Antibody mutations against the aromatic face of CspA

The cold shock-like protein CspA from Pseudomonadota presents a sheet of exposed phenylalanines bordered by charged side chains. A binder has to cover these hydrophobic rings while leaving the nearby charges either paired or in water. The binder here is an antibody Fv, made of heavy and light variable domains. All structures and outcomes are computed rather than measured, with each predicted complex judged at its interface.

Target sequence: MATIGTVKFFNATKGFGFIQPQDQSKDVFVHISAVERAGMKTLTENQQVSFDIERGSDGRSSAVNLQAV

Starting design: VH: QVQLVQSGAEVKKPGASVKVSCKASGYTEDWKFFNWMRQAPGQGLEWMGWILSVGGLITYADKFQGRVTFTLDTSISTAYMELSRLRSDDTAVYYCARPLHPSGRGFTIAIWGQGTLVTVSS VL: DVVMTQSPLSLPVTLGQPASISCRSSQSLLDSNGNNNLHWYLQKPGQSPQLLIYEGSNRFSGVPDRFSGSGSGTDFTLKISRVEAEDVGVYYCMQDLYPPDTFGQGTKLEIK

In silico complex, binder last:
């Protein structure tokens, strides 16, 4: 189920950042590969995005299937 | 309060390896991001790289590529830095460090371990 | 690598007087979000570095307001309005925009 959130920060050089979900749940990790798969070069602080939350094998959640909103 | 507690001082001979531990406590974040720095006696600070628990992401500074390995044991919130083929100019205080809050201030290093002196002498 | 150049490298100061430290980077540290990826640290004698100012001008939690940072792009300044005895140590600027992260050479502040 898609989630709407606001980019808290993103550093394309380091290759990751965090998105704050609109429902004030825990911030979600995003890797630059997910950004690139969505056709974007970077994310900007305060940018609104739509995304799915994927739980990895390490138990941590990450943002996938990003779309600009 | 987040704290980083490092392993004790080590004395090594040239050609040996050293493994420094860095245990994080007092923080309940879902992920861990650790930077490693060193400071030779009387010298400035030098960045060695970082490791992130999510996605298996690791960056080594080019100077240390091939000699340094970062690992994590997330079950005990402990990061490790291993430096091999030690030389006398690897004598330094080694620091682990991390951001205060990943969702607050990005990657700005705010919390430092107490440092681990590694002395390499023949 | 981004070269960070501090001046002065040695800074003797009379207690209660102001101090100023300059940091210049070989490349702009202003990112696409408009943030300067320049941070200031103090390493007191025998201690680990501690964060003072992040992103050019933001005072880290618990840092006294006599510390301030200014500048943008390639030229940055750390100011101490009235130096106190506990301010003794080595001050470093650091950039974390372009790997490898790099530090300035350090500025040793001493009370004369």
């Amino acid at each position: 189920m898609a989630t709407i959130g606001t980019v808290k920060f993103f550093n394309a050089t380091k290759g990751f950042g965090f998105i704050q979900p609109q429902d004030q749940s825990k911030d979600v990790f995003v890797h630059i590969s997910a950004v690139e798969r969505a056709g974007m070069k970077t994310l900007t602080e305060n940018q609104q995005v739509s995304f799915d939350i994927e739980r990895g094998s390490d138990g941590r959640s990450s943002a996938v299937n990003l779309q600009a909103v | 309060q987040v704290q980083l507690v490092q392993s004790g001082a080590e004395v090594k001979k040239p050609g040996a390896s050293v493994k420094v531990s860095c245990k994080a406590s007092g923080y309940t974040e879902d992920w861990k991001f650790f930077n490693w720095m060193r400071q030779a006696p009387g010298q400035g600070l030098e960045w060695m790289g970082w490791i992130l628990s999510v996605g298996g992401l690791i960056t080594y500074a080019d100077k240390f590529q091939g000699r340094v390995t970062f690992t994590l044991d997330t079950s005990i919130s402990t990061a490790y830095m291993e430096l091999s083929r030690l030389r006398s100019d690897d004598t330094a205080v080694y620091y682990c460090a991390r951001p205060l809050h990943p969702s607050g201030r990005g990657f700005t290093i705010a919390i430092w371990g107490q440092g681990t002196l590694v002395t390499v002498s023949s | 690598d981004v070269v960070m150049t501090q001046s002065p490298l040695s800074l003797p100061v009379t207690l209660g007087q102001p101090a100023s430290i300059s940091c210049r980077s070989s490349q702009s540290l202003l990112d696409s979000n408009g943030n300067n990826n320049l941070h200031w640290y103090l390493q007191k004698p025998g201690q680990s570095p501690q964060l003072l100012i992040y992103e050019g001008s933001n005072r880290f939690s618990g840092v006294p307001d006599r510390f301030s940072g200014s500048g943008s792009g390639t030229d940055f300044t750390l100011k101490i309005s009235r130096v106190e005895a506990e301010d003794v140590g080595v001050y470093y600027c650091m950039q974390d925009l372009y790997p490898p992260d790099t530090f300035g050479q350090g500025t040793k502040l001493e009370i004369k």

Numbering is sequential along each chain and follows no antibody scheme. Binder residues are marked heavy or light. At the start, heavy W31, F33, W50, L52, V54, L57 and F107 together cover target F9, F16, F18 and F29. At the rim, heavy D30 pairs with target K26, light D101 pairs with target K14, and light N33 and N35 hydrogen-bond to target E45. Each round is compared with the parent sequence, the best design up to that point.

Round 1 combines heavy W31Y and S103T, which leave predicted affinity about as it is. The tyrosine rests on target F18, as the tryptophan does, and the threonine trades contact with target K8 for F18. Elsewhere, heavy S53 gains a backbone hydrogen bond to target R60 while heavy F33 leaves target F16, so gains and losses may cancel. Neither mutation is kept.

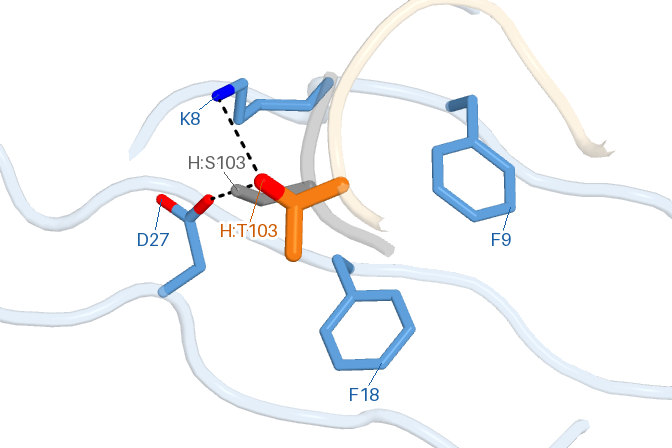
Heavy S103T near target K8, F9, F18 and D27, with the old side chain gray, the new one orange and target residues blue. In every panel, a dashed line is a polar contact in that particular model; a bond that most other predictions lack is treated as absent in the text.

In round 2, the mutant with heavy G104L and light Y98W looks no different in modelled binding. Heavy 104 makes no lasting contact as either residue, and either ring at light 98 only grazes target T13. The added bulk appears to find nothing to cover, and the parent sequence stands.

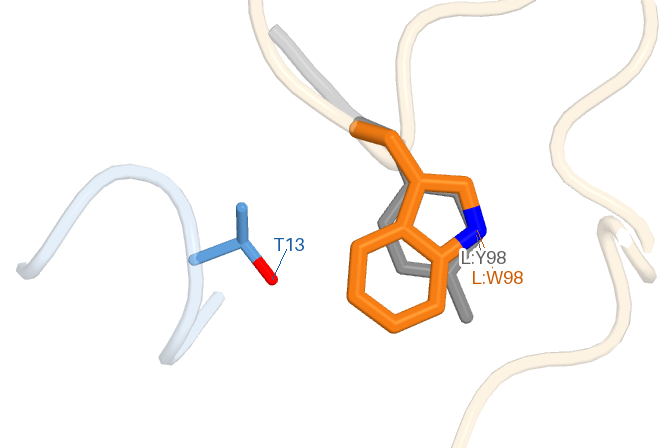
Light Y98W beside target T13.

When heavy W31Y, P102V and F107L are made in round 3, recognition of the target is predicted to improve. Heavy Y31 stays on target F18 and adds a hydrogen bond to the backbone of target D27, a dual role that suits a ring bearing a hydroxyl. Heavy L107 keeps target F9, K14 and F16 but gives up N11. The faint contact at heavy 102 moves from target F9 to F18, and heavy S103 eases off target K8. The new hydrogen bond may help, although no mutation is isolated. All three enter the parent sequence.

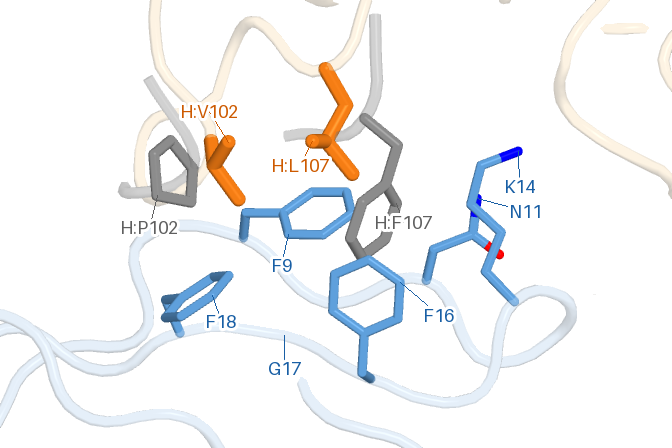
Heavy F107L and P102V among target F9, N11, K14, F16 and F18.

Following heavy S53N, R105E and L107F in round 4, the binder is expected to hold the target about as tightly as the parent sequence, which is retained. Heavy N53 loses the backbone hydrogen bond to target R60, and heavy E105 loses a marginal contact with target E45. The restored phenylalanine keeps target F9 and F16 and exchanges K14 for F18, suggesting that either hydrophobic residue can serve at heavy 107.

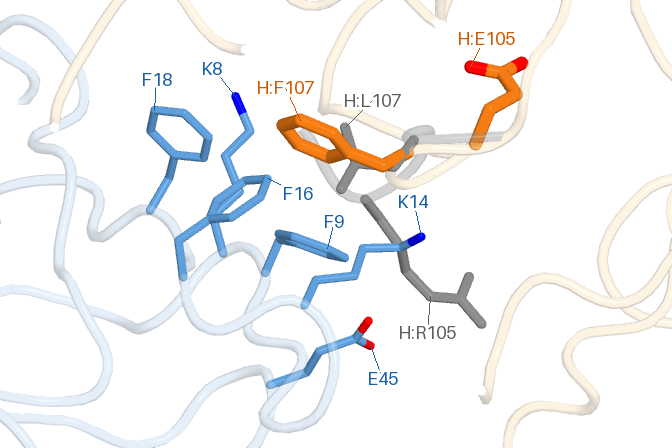
Heavy L107F and R105E with target K8, F9, K14, F16, F18 and E45.

Round 5 assesses heavy W50E, S103V and G104L, and predicted binding is weaker than that of the parent sequence. Beforehand, heavy W50 lies against target K14 and F16, while heavy S103 and G104 skim target K8. The variant cannot be placed reliably, so its contacts are unknown. Replacing a large ring with a charge beside target F16 is a plausible cause, but an unproven one. The set is dropped.

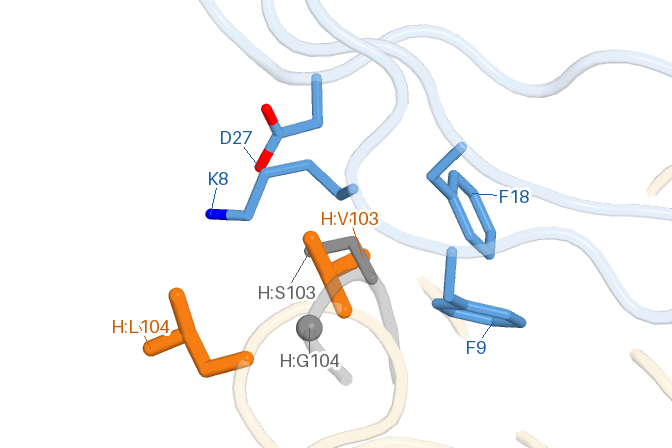
Heavy S103V and G104L with target K8, F9, F18 and D27.

Light D96Y, in round 6, is predicted to be neutral for binding and is not kept. A backbone hydrogen bond to target K14 gives way to glancing contact with target N11 and K14. Light N35 gains a hydrogen bond to target E45 as light Y98 comes off target T13, apparently an even exchange at the rim.

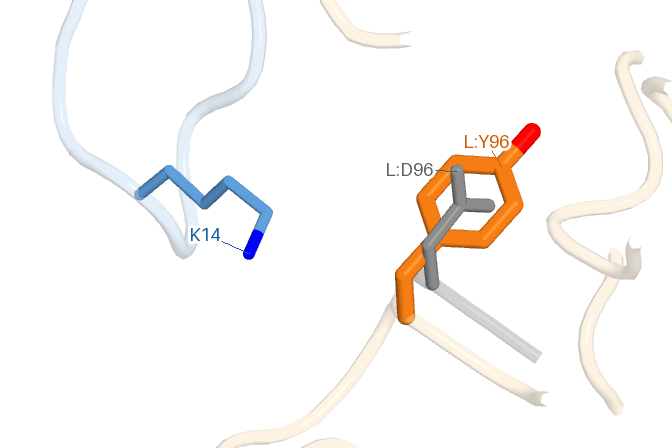
Light D96Y beside target K14.

Round 7 makes heavy V54K alone, which weakens predicted affinity. Like the valine, the lysine lies against target F29 and R60, and it adds a salt bridge to target D58 and a hydrogen bond to the R60 backbone. These contacts do not explain the loss. Stripping water from a positive charge next to an arginine may cost more than the new bonds return. The valine stays.

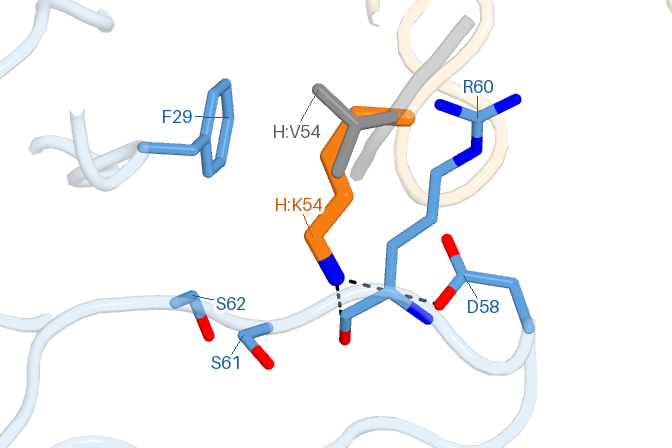
Heavy V54K with target F29, D58, R60, S61 and S62.

In round 8, the mutant carrying heavy G56S, heavy R105P and light N33K looks like a step backward in the prediction. Neither new heavy residue makes a stable contact. Light N33 sits against target E45 and bonds to its backbone, whereas the lysine merely brushes target F10. Light D96 and D101 also lose their bonds to target K14 and light Y98 leaves target T13, although heavy F33 picks up target K14. Disruption of the light chain's footing is the likeliest explanation, and nothing is carried forward.

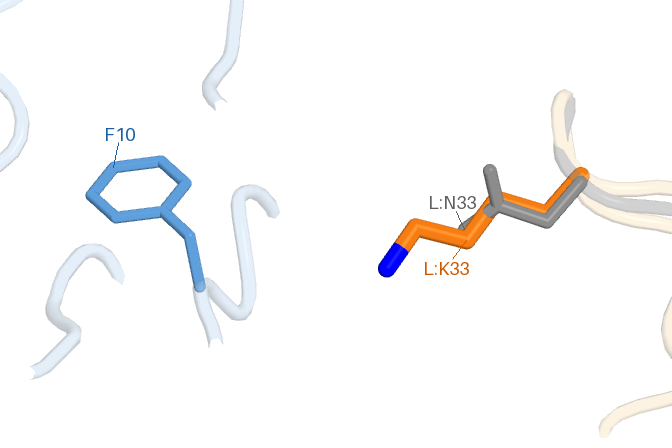
Light N33K near target F10, with the old binder laid onto the new pose.

With heavy G104S and light S32A made in round 9, recognition is expected to continue essentially unaltered. Heavy 104 still skims target K8 and F9, and light 32 remains without a lasting contact. Heavy S103 gains a backbone hydrogen bond to target K8 with no evident benefit, and the parent sequence is unchanged.

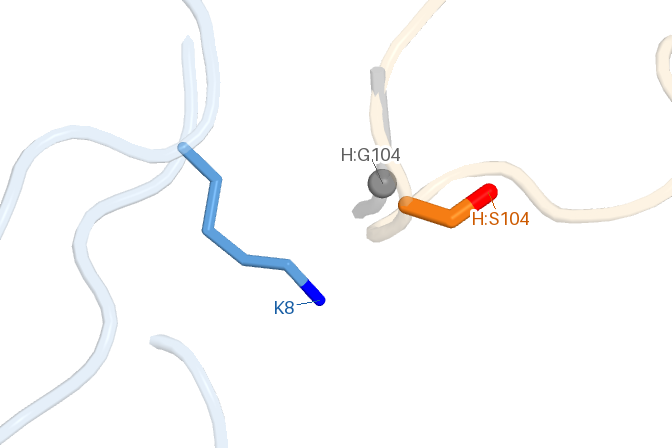
Heavy G104S beside target K8.

Following heavy S103T alone in round 10, the binder is predicted to bind more tightly. Where the serine only grazes target K8, the threonine makes a backbone hydrogen bond to it, settles against target F18 and D27, and hydrogen-bonds to D27. The salt bridge from light D101 to target K14 is lost. Threonine keeps a hydroxyl and adds a methyl group, which plausibly suits a spot between a ring and an acid. It brings no net gain in round 1, so its value may depend on the surrounding loop, which now has heavy V102 and L107. The mutation is adopted.

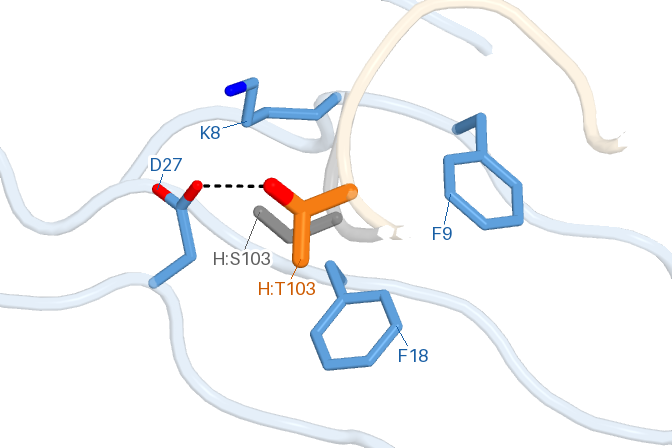
Heavy S103T with target K8, F9, F18 and D27.

Round 11 assesses heavy F33L, S53D, G104S and R105P, and computed binding is stronger than that of the parent sequence. Heavy D53 adds a salt bridge to the existing backbone hydrogen bond with target R60. Heavy P105 rests on target F9, replacing an arginine that scarcely reaches target E45. Heavy L33 keeps target F16, and heavy S104 stays peripheral.

Neighbors also adjust. Heavy Y31 reaches target R60, heavy V102 reaches target F16, and heavy G55 gains a backbone hydrogen bond to target H31. Lost are the bond from heavy Y31 to target D27 and the packing of heavy D30 and V54 against target K26 and R60, respectively. The new charge pair and better ring coverage are reasonable explanations, but credit cannot be divided. All four mutations are kept.

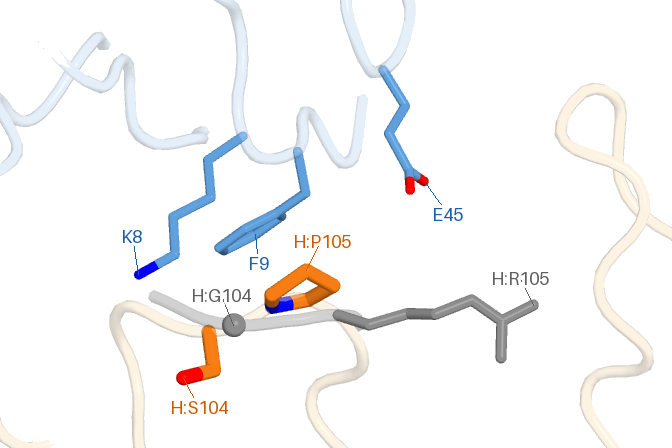
Heavy R105P and G104S with target K8, F9 and E45.

In round 12, the heavy D30S, V102L and T103S mutant looks like a large step backward in modelled binding. Heavy S30 loses the backbone hydrogen bond to target R60, heavy L102 slips off target F16, and heavy S103 gives up both the bond to target K8 and the contact with F18. Heavy P105 and G55 also release target F9 and H31, respectively. Reversing round 10 probably accounts for part of the loss, and the set is rejected.

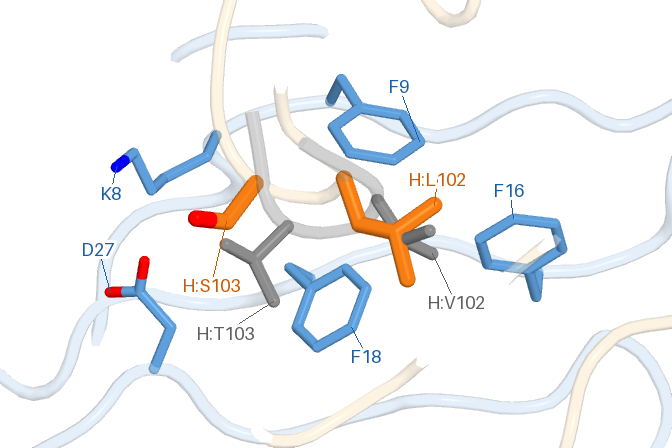
Heavy T103S and V102L with target K8, F9, F16, F18 and D27.

When round 13 introduces heavy L52W, S104A and L107Q with light N33S, recognition is predicted to deteriorate sharply. No dependable binding arrangement emerges. In the parent sequence, which is retained, heavy L52 covers target F16 and F29 and heavy L107 covers target F9, K14 and F16, while the other two positions make only slight contact. Tryptophan may crowd the first site, and glutamine may be too polar for the second.

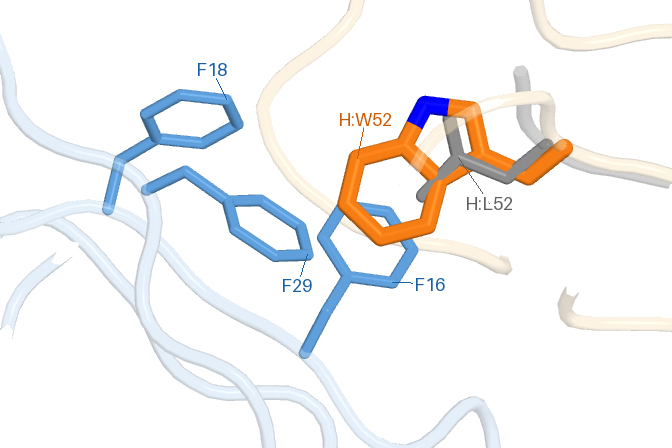
Heavy L52W with target F16, F18 and F29, the variant laid onto the earlier design's pose.

Following heavy L52V, L57H, S104G and P105L in round 14, the binder is expected to bind far less tightly, and its position on the target is uncertain. Besides heavy L52, the mutations replace heavy L57, which lies over target G15, F16 and H31, and heavy P105 on target F9. Heavy S104 is marginal. A shorter side chain at heavy 52 and a more polar one at heavy 57 could uncover the rings, though neither is tested alone. The set is discarded.

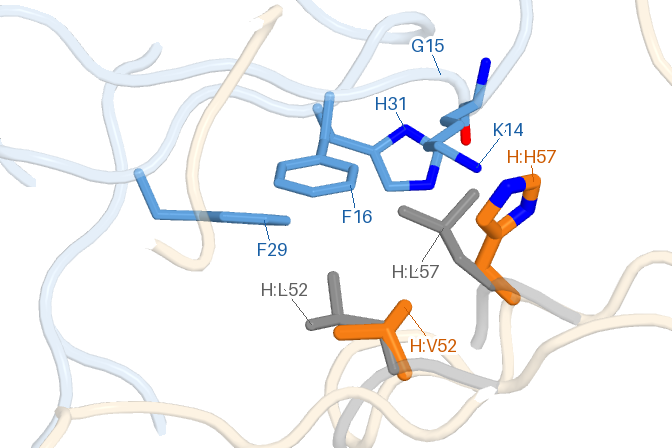
Heavy L57H and L52V with target K14, G15, F16, F29 and H31, the variant laid onto the earlier design's pose.

Round 15 assesses heavy G55E and H101K, and predicted binding is stronger than that of the parent sequence. Heavy E55 only brushes target H31, where the glycine makes a backbone hydrogen bond, and heavy 101 has no stable contact before or after. The contacts do not account for the gain. Both mutations are carried forward.

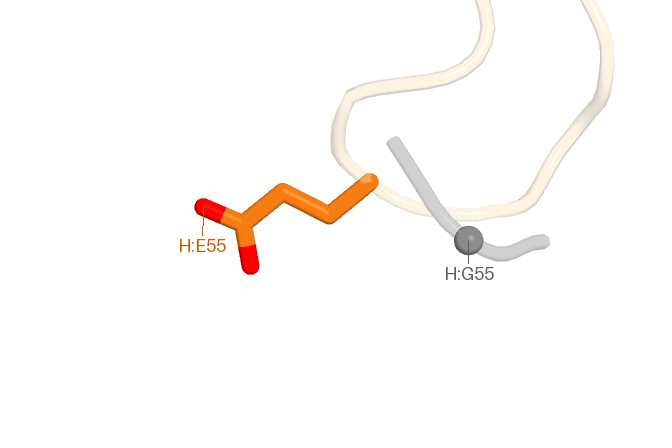
Heavy G55E, with the old binder laid onto the new pose and no target residue close enough to draw.

Heavy E29D, heavy G56S and light N37Q, in round 16, are together predicted to be detrimental to binding. None of these positions holds a steady contact in either form, but heavy Y31 loses a hydrogen bond to the backbone of target S61. An indirect effect on loop shape is possible. The parent sequence stands.

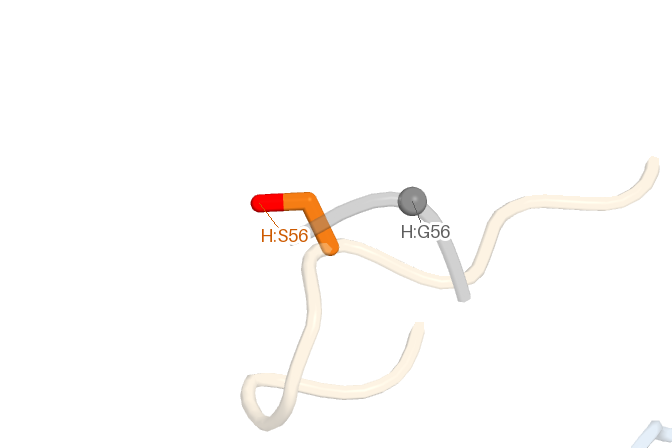
Heavy G56S, with the old binder laid onto the new pose and no target residue within drawing range.

Round 17 combines heavy Y31L, D53N and S104T with light P99L, which greatly weaken predicted affinity and leave no reliable model of the complex. In the parent sequence, heavy Y31 lies against target F18, F29 and R60 and bonds to the S61 backbone, while heavy D53 pairs with target R60. Light P99 rests on target T13, and heavy S104 skims target F9. Removing the ring, its hydroxyl and the acidic charge together probably undermines the hold around target R60. The mutations are not kept.

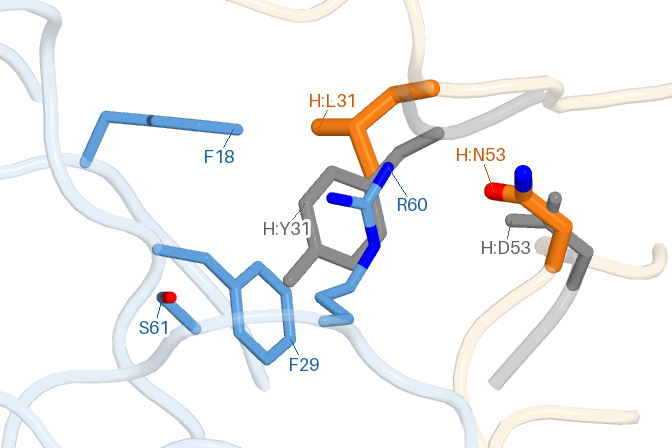
Heavy Y31L and D53N with target F18, F29, R60 and S61.

The best design overall comes from round 15. It is predicted to bind far better than the start, and its interface is modelled with confidence. It carries heavy W31Y, F33L, S53D, G55E, H101K, P102V, S103T, G104S, R105P and F107L, with the light chain unchanged.

Final design: VH: QVQLVQSGAEVKKPGASVKVSCKASGYTEDYKLFNWMRQAPGQGLEWMGWILDVEGLITYADKFQGRVTFTLDTSISTAYMELSRLRSDDTAVYYCARPLKVTSPGLTIAIWGQGTLVTVSS VL: DVVMTQSPLSLPVTLGQPASISCRSSQSLLDSNGNNNLHWYLQKPGQSPQLLIYEGSNRFSGVPDRFSGSGSGTDFTLKISRVEAEDVGVYYCMQDLYPPDTFGQGTKLEIK

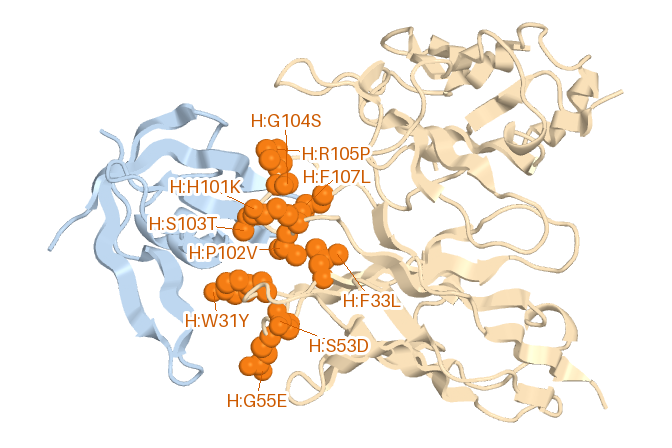
The whole final complex, with the target pale blue, the binder pale orange and side chains that differ from the start as orange spheres.

The predictions favor a binder that covers target F9, F16, F18 and F29 mainly with compact hydrophobic side chains: leucine at heavy 33, 52, 57 and 107, valine at heavy 54 and 102, and proline at heavy 105. Phenylalanine also appears acceptable at heavy 33 and 107. Where the rings meet polar groups, the favored residues both pack and hydrogen-bond, namely heavy Y31 and T103, the latter being the only gain traced to a single mutation. At the rim, the favored design places acidic heavy D30 and D53 at target K26 and R60, heavy W50 along target K14, light N33 at target E45 and light P99 on target T13.

The predictions disfavor lysine at heavy 54, despite its extra bonds. With less certainty, because these mutations come in groups, they also argue against charged or polar replacements at heavy 50, 57 and 107, resizing heavy L52 or enlarging heavy V102, and giving up the polar contacts of heavy D30, Y31 and D53 or light N33.